Biochemist: What is the target, and where does the binder sit on it?

Structural biologist: It is a RelE/StbE family mRNA interferase toxin from a type II toxin-antitoxin system of Epsilonproteobacteria. The binder, a nanobody, covers a stretch of its strands and the neighbouring loops and helices. All structures and binding outcomes here are predicted from modelled complexes, not measured.

Biochemist: The target sequence is: MLDIAIHKTFTKDVKKAKLNPTNSAKLFMYISLLLNGEELPSQSKDHDLTGTYQDTREFHISGDLLVVYRIEENTLELLRLGTHSQLFK

The starting nanobody is: QLQLVESGGGLVQAGGSMRLSCAASGTLDIYRMGWHRQAPGKQRELVARIIEGSIRYDDSVKGRFTISRDNTKNTVYLQMNSLKVEDTAVYYCAAQTFEISRGEVLFNDYWGQGTQVTVSS

The predicted pose of the binder on its target:
């Protein structure tokens, strides 16, 4: 099982998002799958983010609500959570 | 820009202790700090790193080395105890920042100049 590192911005993002119980459950479930090296369900639309340097990925919790993460050095790194416009504008 | 200023290093007898320090200067928020080492003829390898409160050690140094971070000075330390001849290497401080901009996640890596640690028998 991977180690976990939670960036302070992810923590702030979660507080701001005020996830409902359904989205919270999906968040926990998807994090658990990643920690155990398992594939996420197809509806999560898990995919690589394009970038010049690092293998950063995103998955969707619902609609336009997504999580940005990276796996490196046996560690799941949680970076951001929010809508596409909140994170990429 | 981020500058890494390393201190420590030198010659020490096997079984001894040494403390490395690396101070980061600049206004960037530092995501990851740590130490790598490169022994002669070998690849640079992770020794220890810290991300927020998550610490990882290479198996070869667990129980002997301790990484810590002083957020008030933006400084990372590596306390090395029970040193072995095999620990002889150039030790590099490393720091990483990241940013998210339009359509991209970008990581920027910064390295110190390296400091020689030599453990004699």
């Amino acid at each position: 099982m991977l180690d976990i590192a939670i960036h302070k911005t992810f923590t702030k993002d979660v507080k701001k998002a005020k996830l409902n119980p359904t989205n919270s459950a999906k968040l926990f479930m998807y994090i658990s799958l990643l920690l155990n090296g398992e594939e996420l369900p197809s509806q999560s639309k898990d995919h690589d983010l394009t970038g010049t340097y690092q293998d950063t990925r995103e998955f969707h919790i619902s609609g336009d609500l997504l999580v940005v993460y990276r796996i490196e050095e046996n560690t799941l790194e949680l970076l951001r959570l929010g809508t596409h416009s909140q994170l990429f504008k | 820009q981020l500058q890494l200023v390393e201190s420590g290093g030198g010659l020490v007898q096997a079984g001894g202790s040494m403390r490395l320090s690396c101070a980061a200067s600049g206004t960037l928020d530092i995501y990851r700090m740590g130490w790598h080492r490169q022994a002669p003829g070998k690849q640079r390898e992770l020794v220890a790193r810290i991300i927020e409160g998550s610490i990882r050690y290479d198996d070869s140094v667990k129980g002997r080395f301790t990484i810590s971070r002083d957020n008030t000075k933006n400084t990372v330390y590596l306390q090395m105890n029970s040193l072995k001849v095999e620990d002889t290497a150039v030790y590099y401080c490393a720091a990483q920042t990241f940013e998210i901009s339009r359509g991209e996640v970008l990581f920027n890596d910064y390295w110190g100049q390296g400091t020689q640690v030599t453990v004699s028998s």

With each chain numbered sequentially, rather than by an antibody scheme, what holds them together?

Structural biologist: In the binder's CDR1, Asp29 pairs with target Lys8, and Arg32 with target Glu73. In CDR2, Ile51 and Ser54 rest on target Ala5. In CDR3, Phe98 lies against target His7 and Leu79, and Ile100 against target Arg80 and Phe88.

Biochemist: How does a candidate with the binder replacements Ser54→Asn and Ile100→Leu fare?

Structural biologist: Its predicted affinity is higher, so it becomes the current lead. Asn54 stays on target Ala5 and adds a hydrogen bond to the backbone of target Ile4. Leu100, branching farther from its backbone than isoleucine, adds target Leu87 to the existing contacts. Either replacement could be responsible.

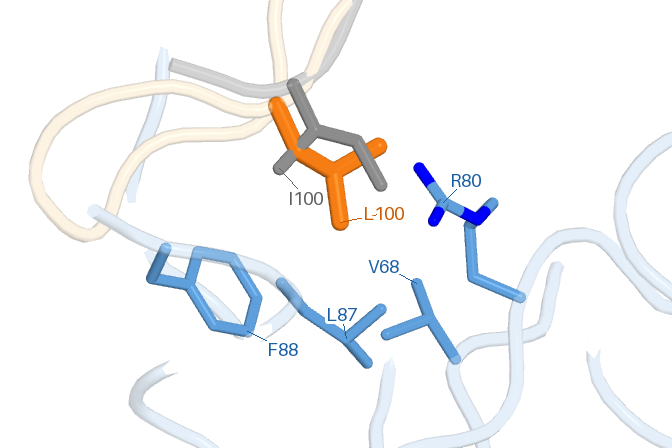
Ile100→Leu, with the old side chain gray, the new one orange, and target Val68, Arg80, Leu87 and Phe88 blue. Here and below, any dashes link polar atoms that lie close in one sampled model; the description keeps to bonds found in a majority of the models.

Biochemist: Starting from that lead, what about Leu100→Phe?

Structural biologist: Predicted affinity is essentially unchanged, and leucine stays. The ring keeps target Arg80 and Phe88 while exchanging Leu87 for Val68, apparently an even trade of hydrophobic contacts.

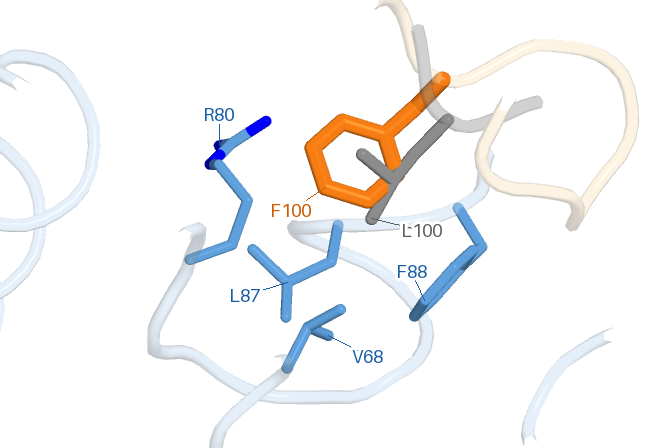
Leu100→Phe beside target Val68, Arg80, Leu87 and Phe88.

Biochemist: And Arg49→Lys?

Structural biologist: It underperforms the current lead in silico. Lysine preserves the salt bridge to target Glu73 but loses the hydrogen bond to target Thr75. Arginine's broad, forked head probably serves both partners better than a single amine.

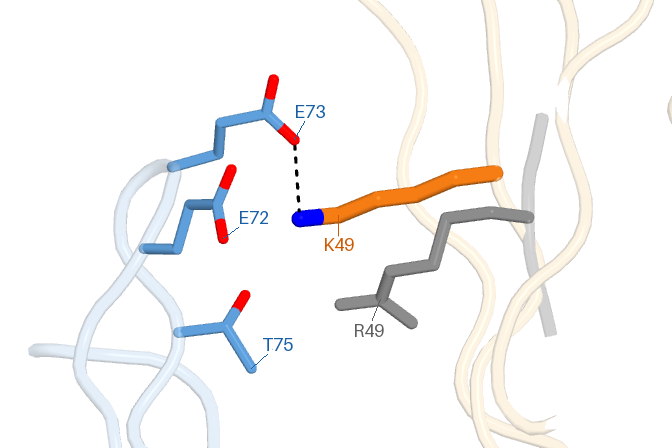
Arg49→Lys near target Glu72, Glu73 and Thr75.

Biochemist: What happens with Asn54→Ser and Asp109→Tyr?

Structural biologist: Predicted affinity decreases, and no reliable pose emerges. Serine may forfeit Asn54's bond to the backbone of target Ile4. Binder Asp109 has no steady target contact in the current lead, though a bulky tyrosine could still disturb CDR3.

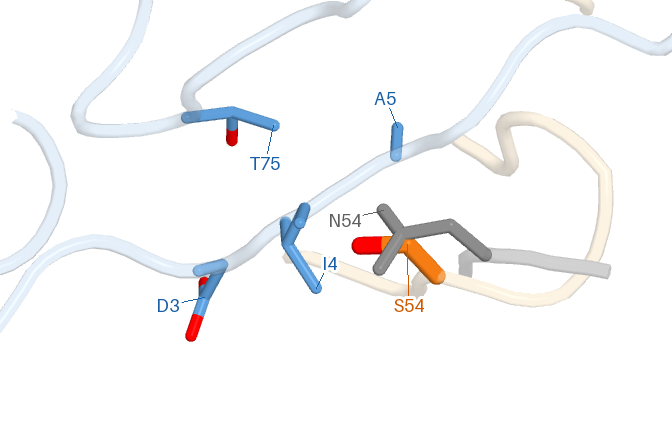
Asn54→Ser beside target Asp3, Ile4, Ala5 and Thr75.

Biochemist: How about Ile51→Thr with Arg56→His?

Structural biologist: This candidate is far less likely to bind, by the model. In the current lead, Ile51 rests on target Ala5 and Glu77, and Arg56 on target Glu73. Smaller side chains may loosen both contacts, but the candidate's placement is too uncertain to tell.

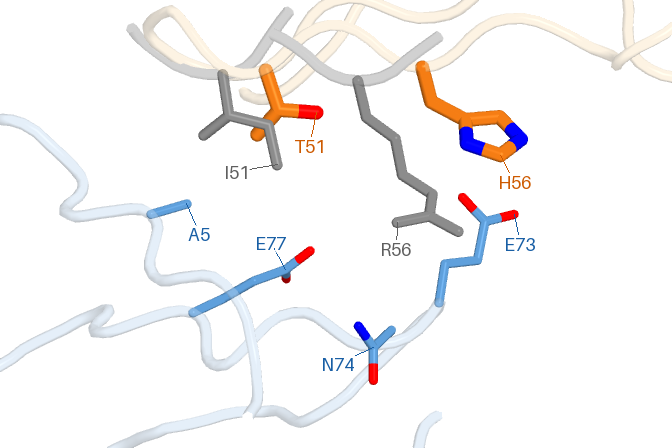
Ile51→Thr and Arg56→His with target Ala5, Glu73, Asn74 and Glu77.

Biochemist: What does Glu52→Tyr do?

Structural biologist: Predicted affinity decreases sharply. Binder Glu52 lies against target His7 and Lys8 and hydrogen-bonds to the latter's backbone. Tyrosine yields no dependable complex, so I can only infer that a flexible acid suits this basic spot better than a large neutral ring.

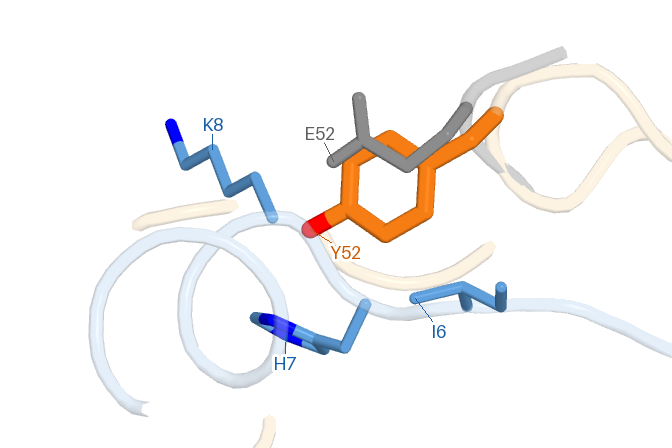
Glu52→Tyr next to target Ile6, His7 and Lys8.

Biochemist: And Ile51→Thr paired with Leu106→Ile?

Structural biologist: Predicted affinity is lower, with the binding geometry unresolved. Binder Leu106 only grazes target Thr52 and Tyr53, so suspicion falls on putting polar threonine against target Ala5. Both candidates with Thr51 lose ground, although neither isolates it.

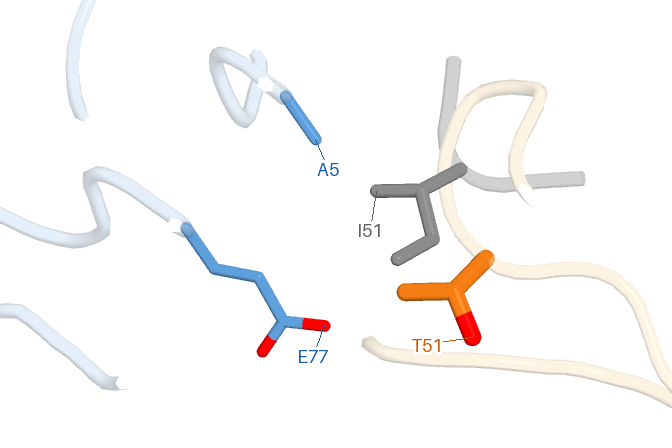
Ile51→Thr facing target Ala5 and Glu77.

Biochemist: What if Leu106→Ile comes with Gln96→Asp?

Structural biologist: That pair outperforms the current lead in silico, and both are carried forward. Gln96 hydrogen-bonds to target Arg70, whereas Asp96 hardly reaches it, and position 106 remains peripheral. Elsewhere, binder Ile30 gains target Thr9, while binder Tyr31 loses target His7 and Glu77. Binder Arg32 pairs with target Glu72 but also nears the like-charged target Arg70. These mixed shifts don't clearly explain the gain.

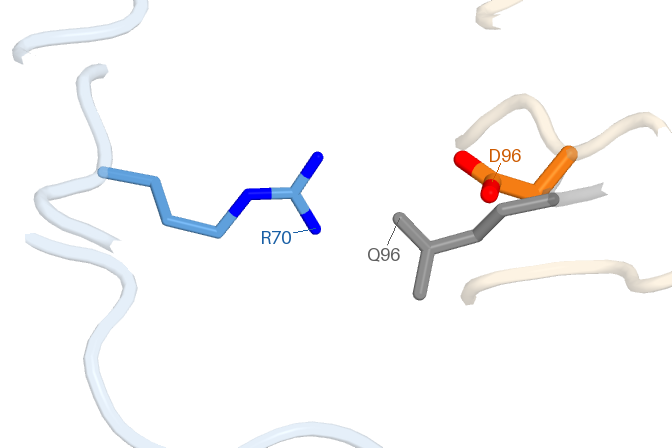
Gln96→Asp near target Arg70.

Biochemist: How do Arg32→Phe and Ile51→Glu compare with that lead?

Structural biologist: Predicted affinity is much lower, and the nanobody cannot be placed with confidence. Phenylalanine cannot form Arg32's salt bridges to target Glu72 and Glu77. Glu51 would also put a negative charge where isoleucine touches target Glu77, a plausible source of repulsion.

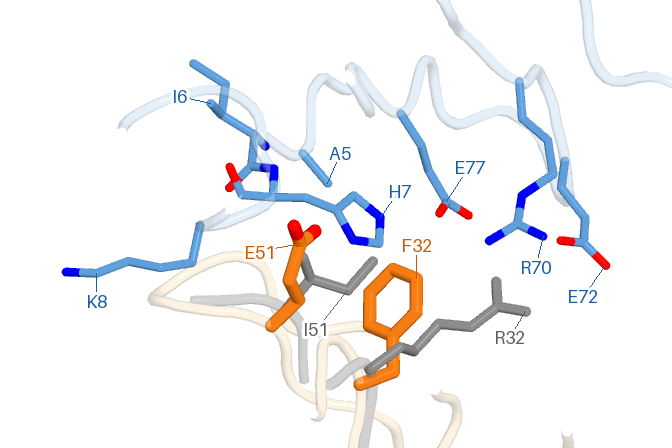
Arg32→Phe and Ile51→Glu laid onto the earlier design's pose, near target Ala5, His7, Arg70, Glu72 and Glu77.

Biochemist: What about Glu52→Ser and Glu104→Asp?

Structural biologist: They underperform in silico. Ser52 trades contact with target Lys8 for a hydrogen bond to the backbone of target Ile6. Where Glu104 leans on target Thr50, Asp104 hydrogen-bonds to it and touches target Gly51. The new bonds may not repay losing an acid beside that lysine.

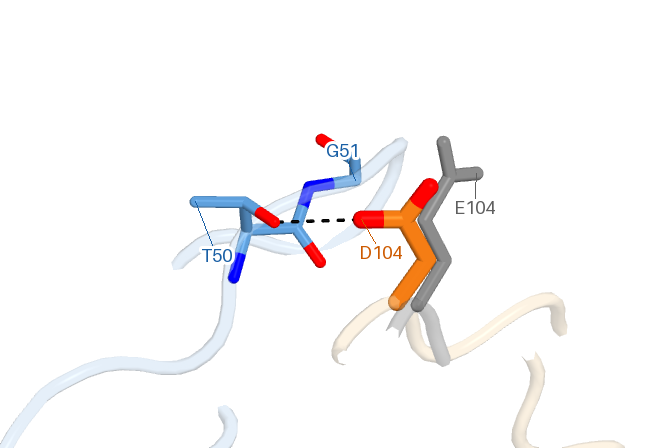
Glu104→Asp beside target Thr50 and Gly51.

Biochemist: And Asn54→Asp alone?

Structural biologist: It is less likely to bind, by the model. Contact with target Ala5 survives, but the hydrogen bonds to target Asp3 and the Ile4 backbone disappear. Aspartate has nearly the same shape, so the likely causes are its missing hydrogen-bond donor and its negative charge near target Asp3.

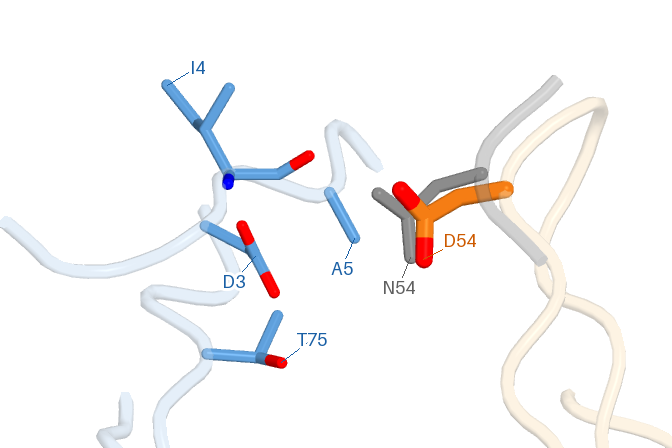
Asn54→Asp with target Asp3, Ile4, Ala5 and Thr75.

Biochemist: What comes of Gly103→Trp and Ile106→Leu?

Structural biologist: Predicted affinity decreases. Position 103 keeps its backbone hydrogen bond to target Thr50, and position 106 still just brushes target Thr52, so the contacts offer no explanation. The loop might need glycine's flexibility.

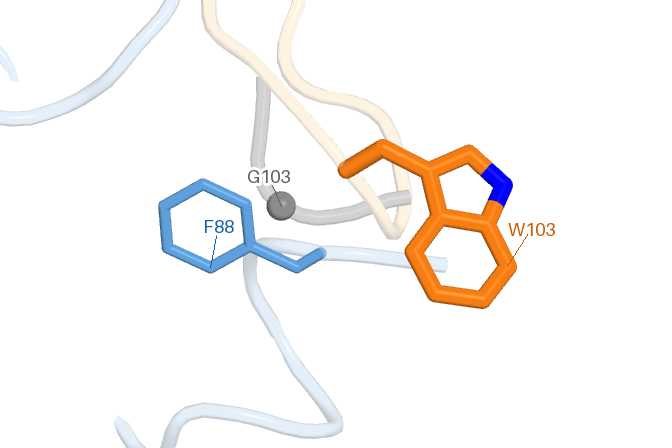
Gly103→Trp shown with target Phe88.

Biochemist: How does Leu100→Val with Arg102→Lys fare?

Structural biologist: It underperforms by a wide margin in silico, giving no trustworthy pose. Valine may be too short to span target Arg80, Leu87 and Phe88 as leucine does. Binder Arg102 only skims target Phe88 and Lys89, but its replacement could contribute.

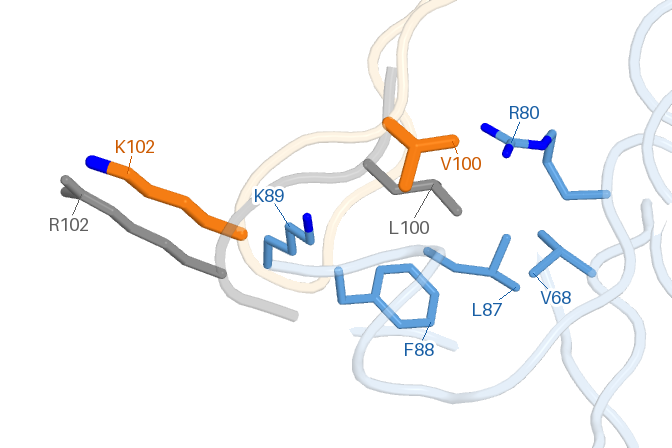
Leu100→Val and Arg102→Lys near target Val68, Arg80, Leu87, Phe88 and Lys89.

Biochemist: And Ile30→His with Leu100→Met?

Structural biologist: Predicted affinity is lower. Methionine keeps leucine's partners and adds target Val68, but histidine largely gives up Ile30's contact with target Thr9. Binder Val105 also loses a backbone hydrogen bond to target Thr50. Those losses may outweigh the extra packing.

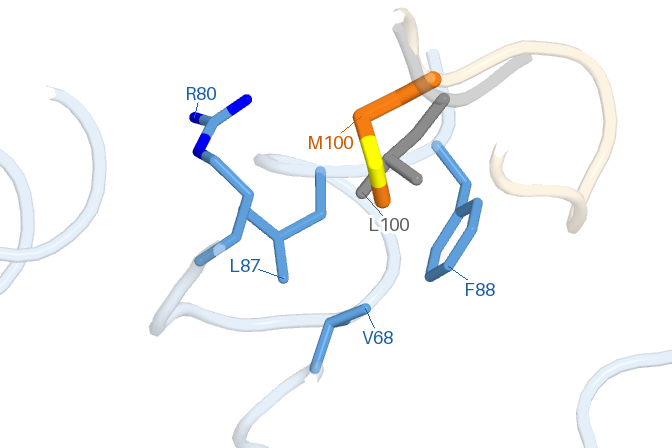
Leu100→Met among target Val68, Arg80, Leu87 and Phe88.

Biochemist: What do Arg32→Lys and Phe107→Leu do?

Structural biologist: They make the nanobody less likely to bind, by the model. Lys32 adds a salt bridge to target Glu73 but keeps a positive charge near target Arg70. Leu107 meets target Thr56 and Arg70, abandoning Phe107's packing against target Tyr53 and its backbone hydrogen bond to target Thr52. That may weaken the hold on this target loop.

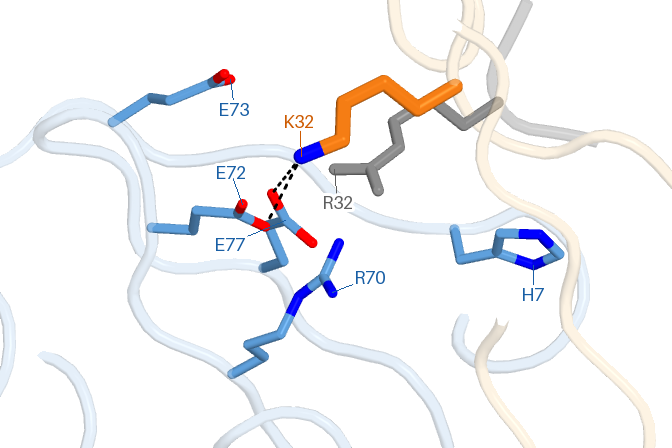
Arg32→Lys with target His7, Arg70, Glu72, Glu73 and Glu77.

Biochemist: How about Asp96→Glu and Leu100→Ile?

Structural biologist: Predicted affinity decreases. The longer Glu96 forms a salt bridge with target Arg70 but also approaches the negative target Glu72. Ile100 retains target Arg80 while losing Leu87 and Phe88. Either repulsion or lost hydrophobic contact could account for the result.

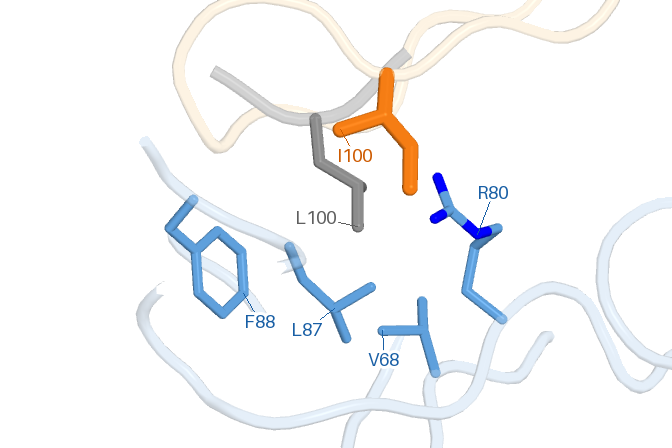
Leu100→Ile beside target Val68, Arg80, Leu87 and Phe88.

Biochemist: And Arg32→Thr?

Structural biologist: Predicted affinity increases greatly, making this the current lead. Threonine gives up the salt bridges to target Glu72 and Glu77 and scarcely touches target His7, but the positive charge beside target Arg70 is gone. Meanwhile, binder Asp29 gains a salt bridge to target Lys12, Glu104 meets target Gly51, and Val105 adds a backbone hydrogen bond to target Tyr53. A small neutral residue probably lets the loops settle. Lysine keeps the charge, while phenylalanine is bulky and appears only alongside Ile51→Glu.

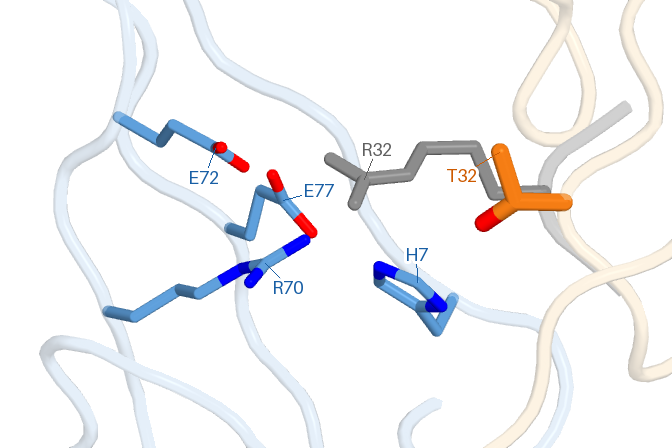
Arg32→Thr near target His7, Arg70, Glu72 and Glu77.

Biochemist: What happens with Asp29→Trp and Phe107→Glu?

Structural biologist: The candidate is much less likely to bind, by the model, and its orientation is uncertain. Tryptophan cannot replace Asp29's salt bridge to target Lys12, and glutamate removes the ring that lies against target Thr52 and Tyr53. Both losses plausibly matter.

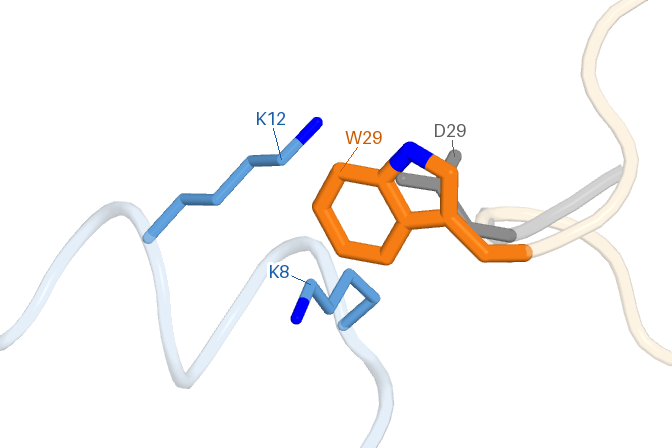
Asp29→Trp laid onto the earlier design's pose, beside target Lys8 and Lys12.

Biochemist: And Ile30→Thr with Ile106→Gln?

Structural biologist: Predicted affinity is far lower. Thr30 keeps target Thr9 and adds Lys8, while position 106 remains marginal. However, target Tyr53 loses its packing with binder Phe98 and Val105, and its backbone bond to Val105. The cost may therefore come indirectly, through how CDR3 sits.

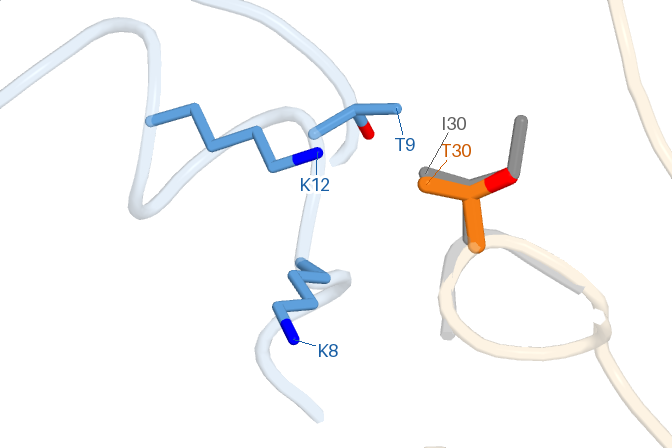
Ile30→Thr next to target Lys8, Thr9 and Lys12.

Biochemist: Which candidate ranks highest overall?

Structural biologist: The one carrying Arg32→Thr, Ser54→Asn, Gln96→Asp, Ile100→Leu and Leu106→Ile. Its predicted affinity is far higher than the starting nanobody's, and its interface is modelled with moderate confidence.

Its sequence is: QLQLVESGGGLVQAGGSMRLSCAASGTLDIYTMGWHRQAPGKQRELVARIIEGNIRYDDSVKGRFTISRDNTKNTVYLQMNSLKVEDTAVYYCAADTFELSRGEVIFNDYWGQGTQVTVSS

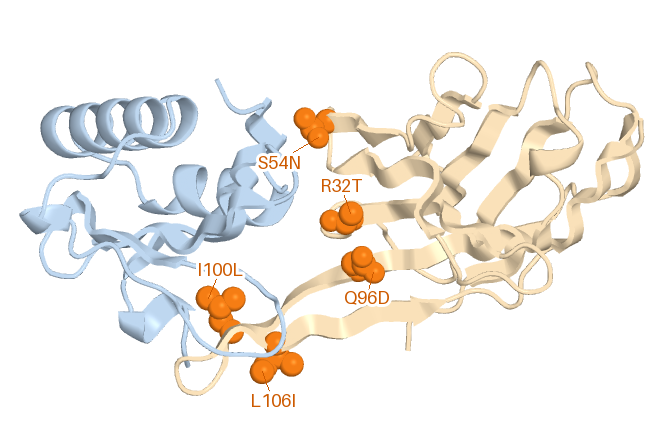
The whole complex, with the target pale blue, the binder pale orange, and side chains that differ from the start as orange spheres.

Biochemist: So what does this target want from a binder?

Structural biologist: In CDR1, the predictions favor acidic Asp29 near target Lys8 and Lys12, Ile30 against target Thr9, and small, neutral Thr32. In CDR2, they favor hydrophobic Ile51 over target Ala5, Glu52 beside target Lys8, and Asn54 as a hydrogen-bond donor to target Asp3 and Ile4. Arginine is preferred to lysine at binder position 49, judging by an earlier lead.

In CDR3, they favor aromatic Phe98 and Phe107 around target Tyr53, leucine or phenylalanine at 100 against target Arg80 and Phe88, and a Val105 backbone paired with the target loop from Thr50 to Tyr53.

They disfavor a positive charge at binder position 32, tyrosine at 52 and aspartate at 54. Less certainly, since these replacements come in pairs, they disfavor polar residues at 51, valine or isoleucine at 100, and anything that draws CDR3 away from target Tyr53.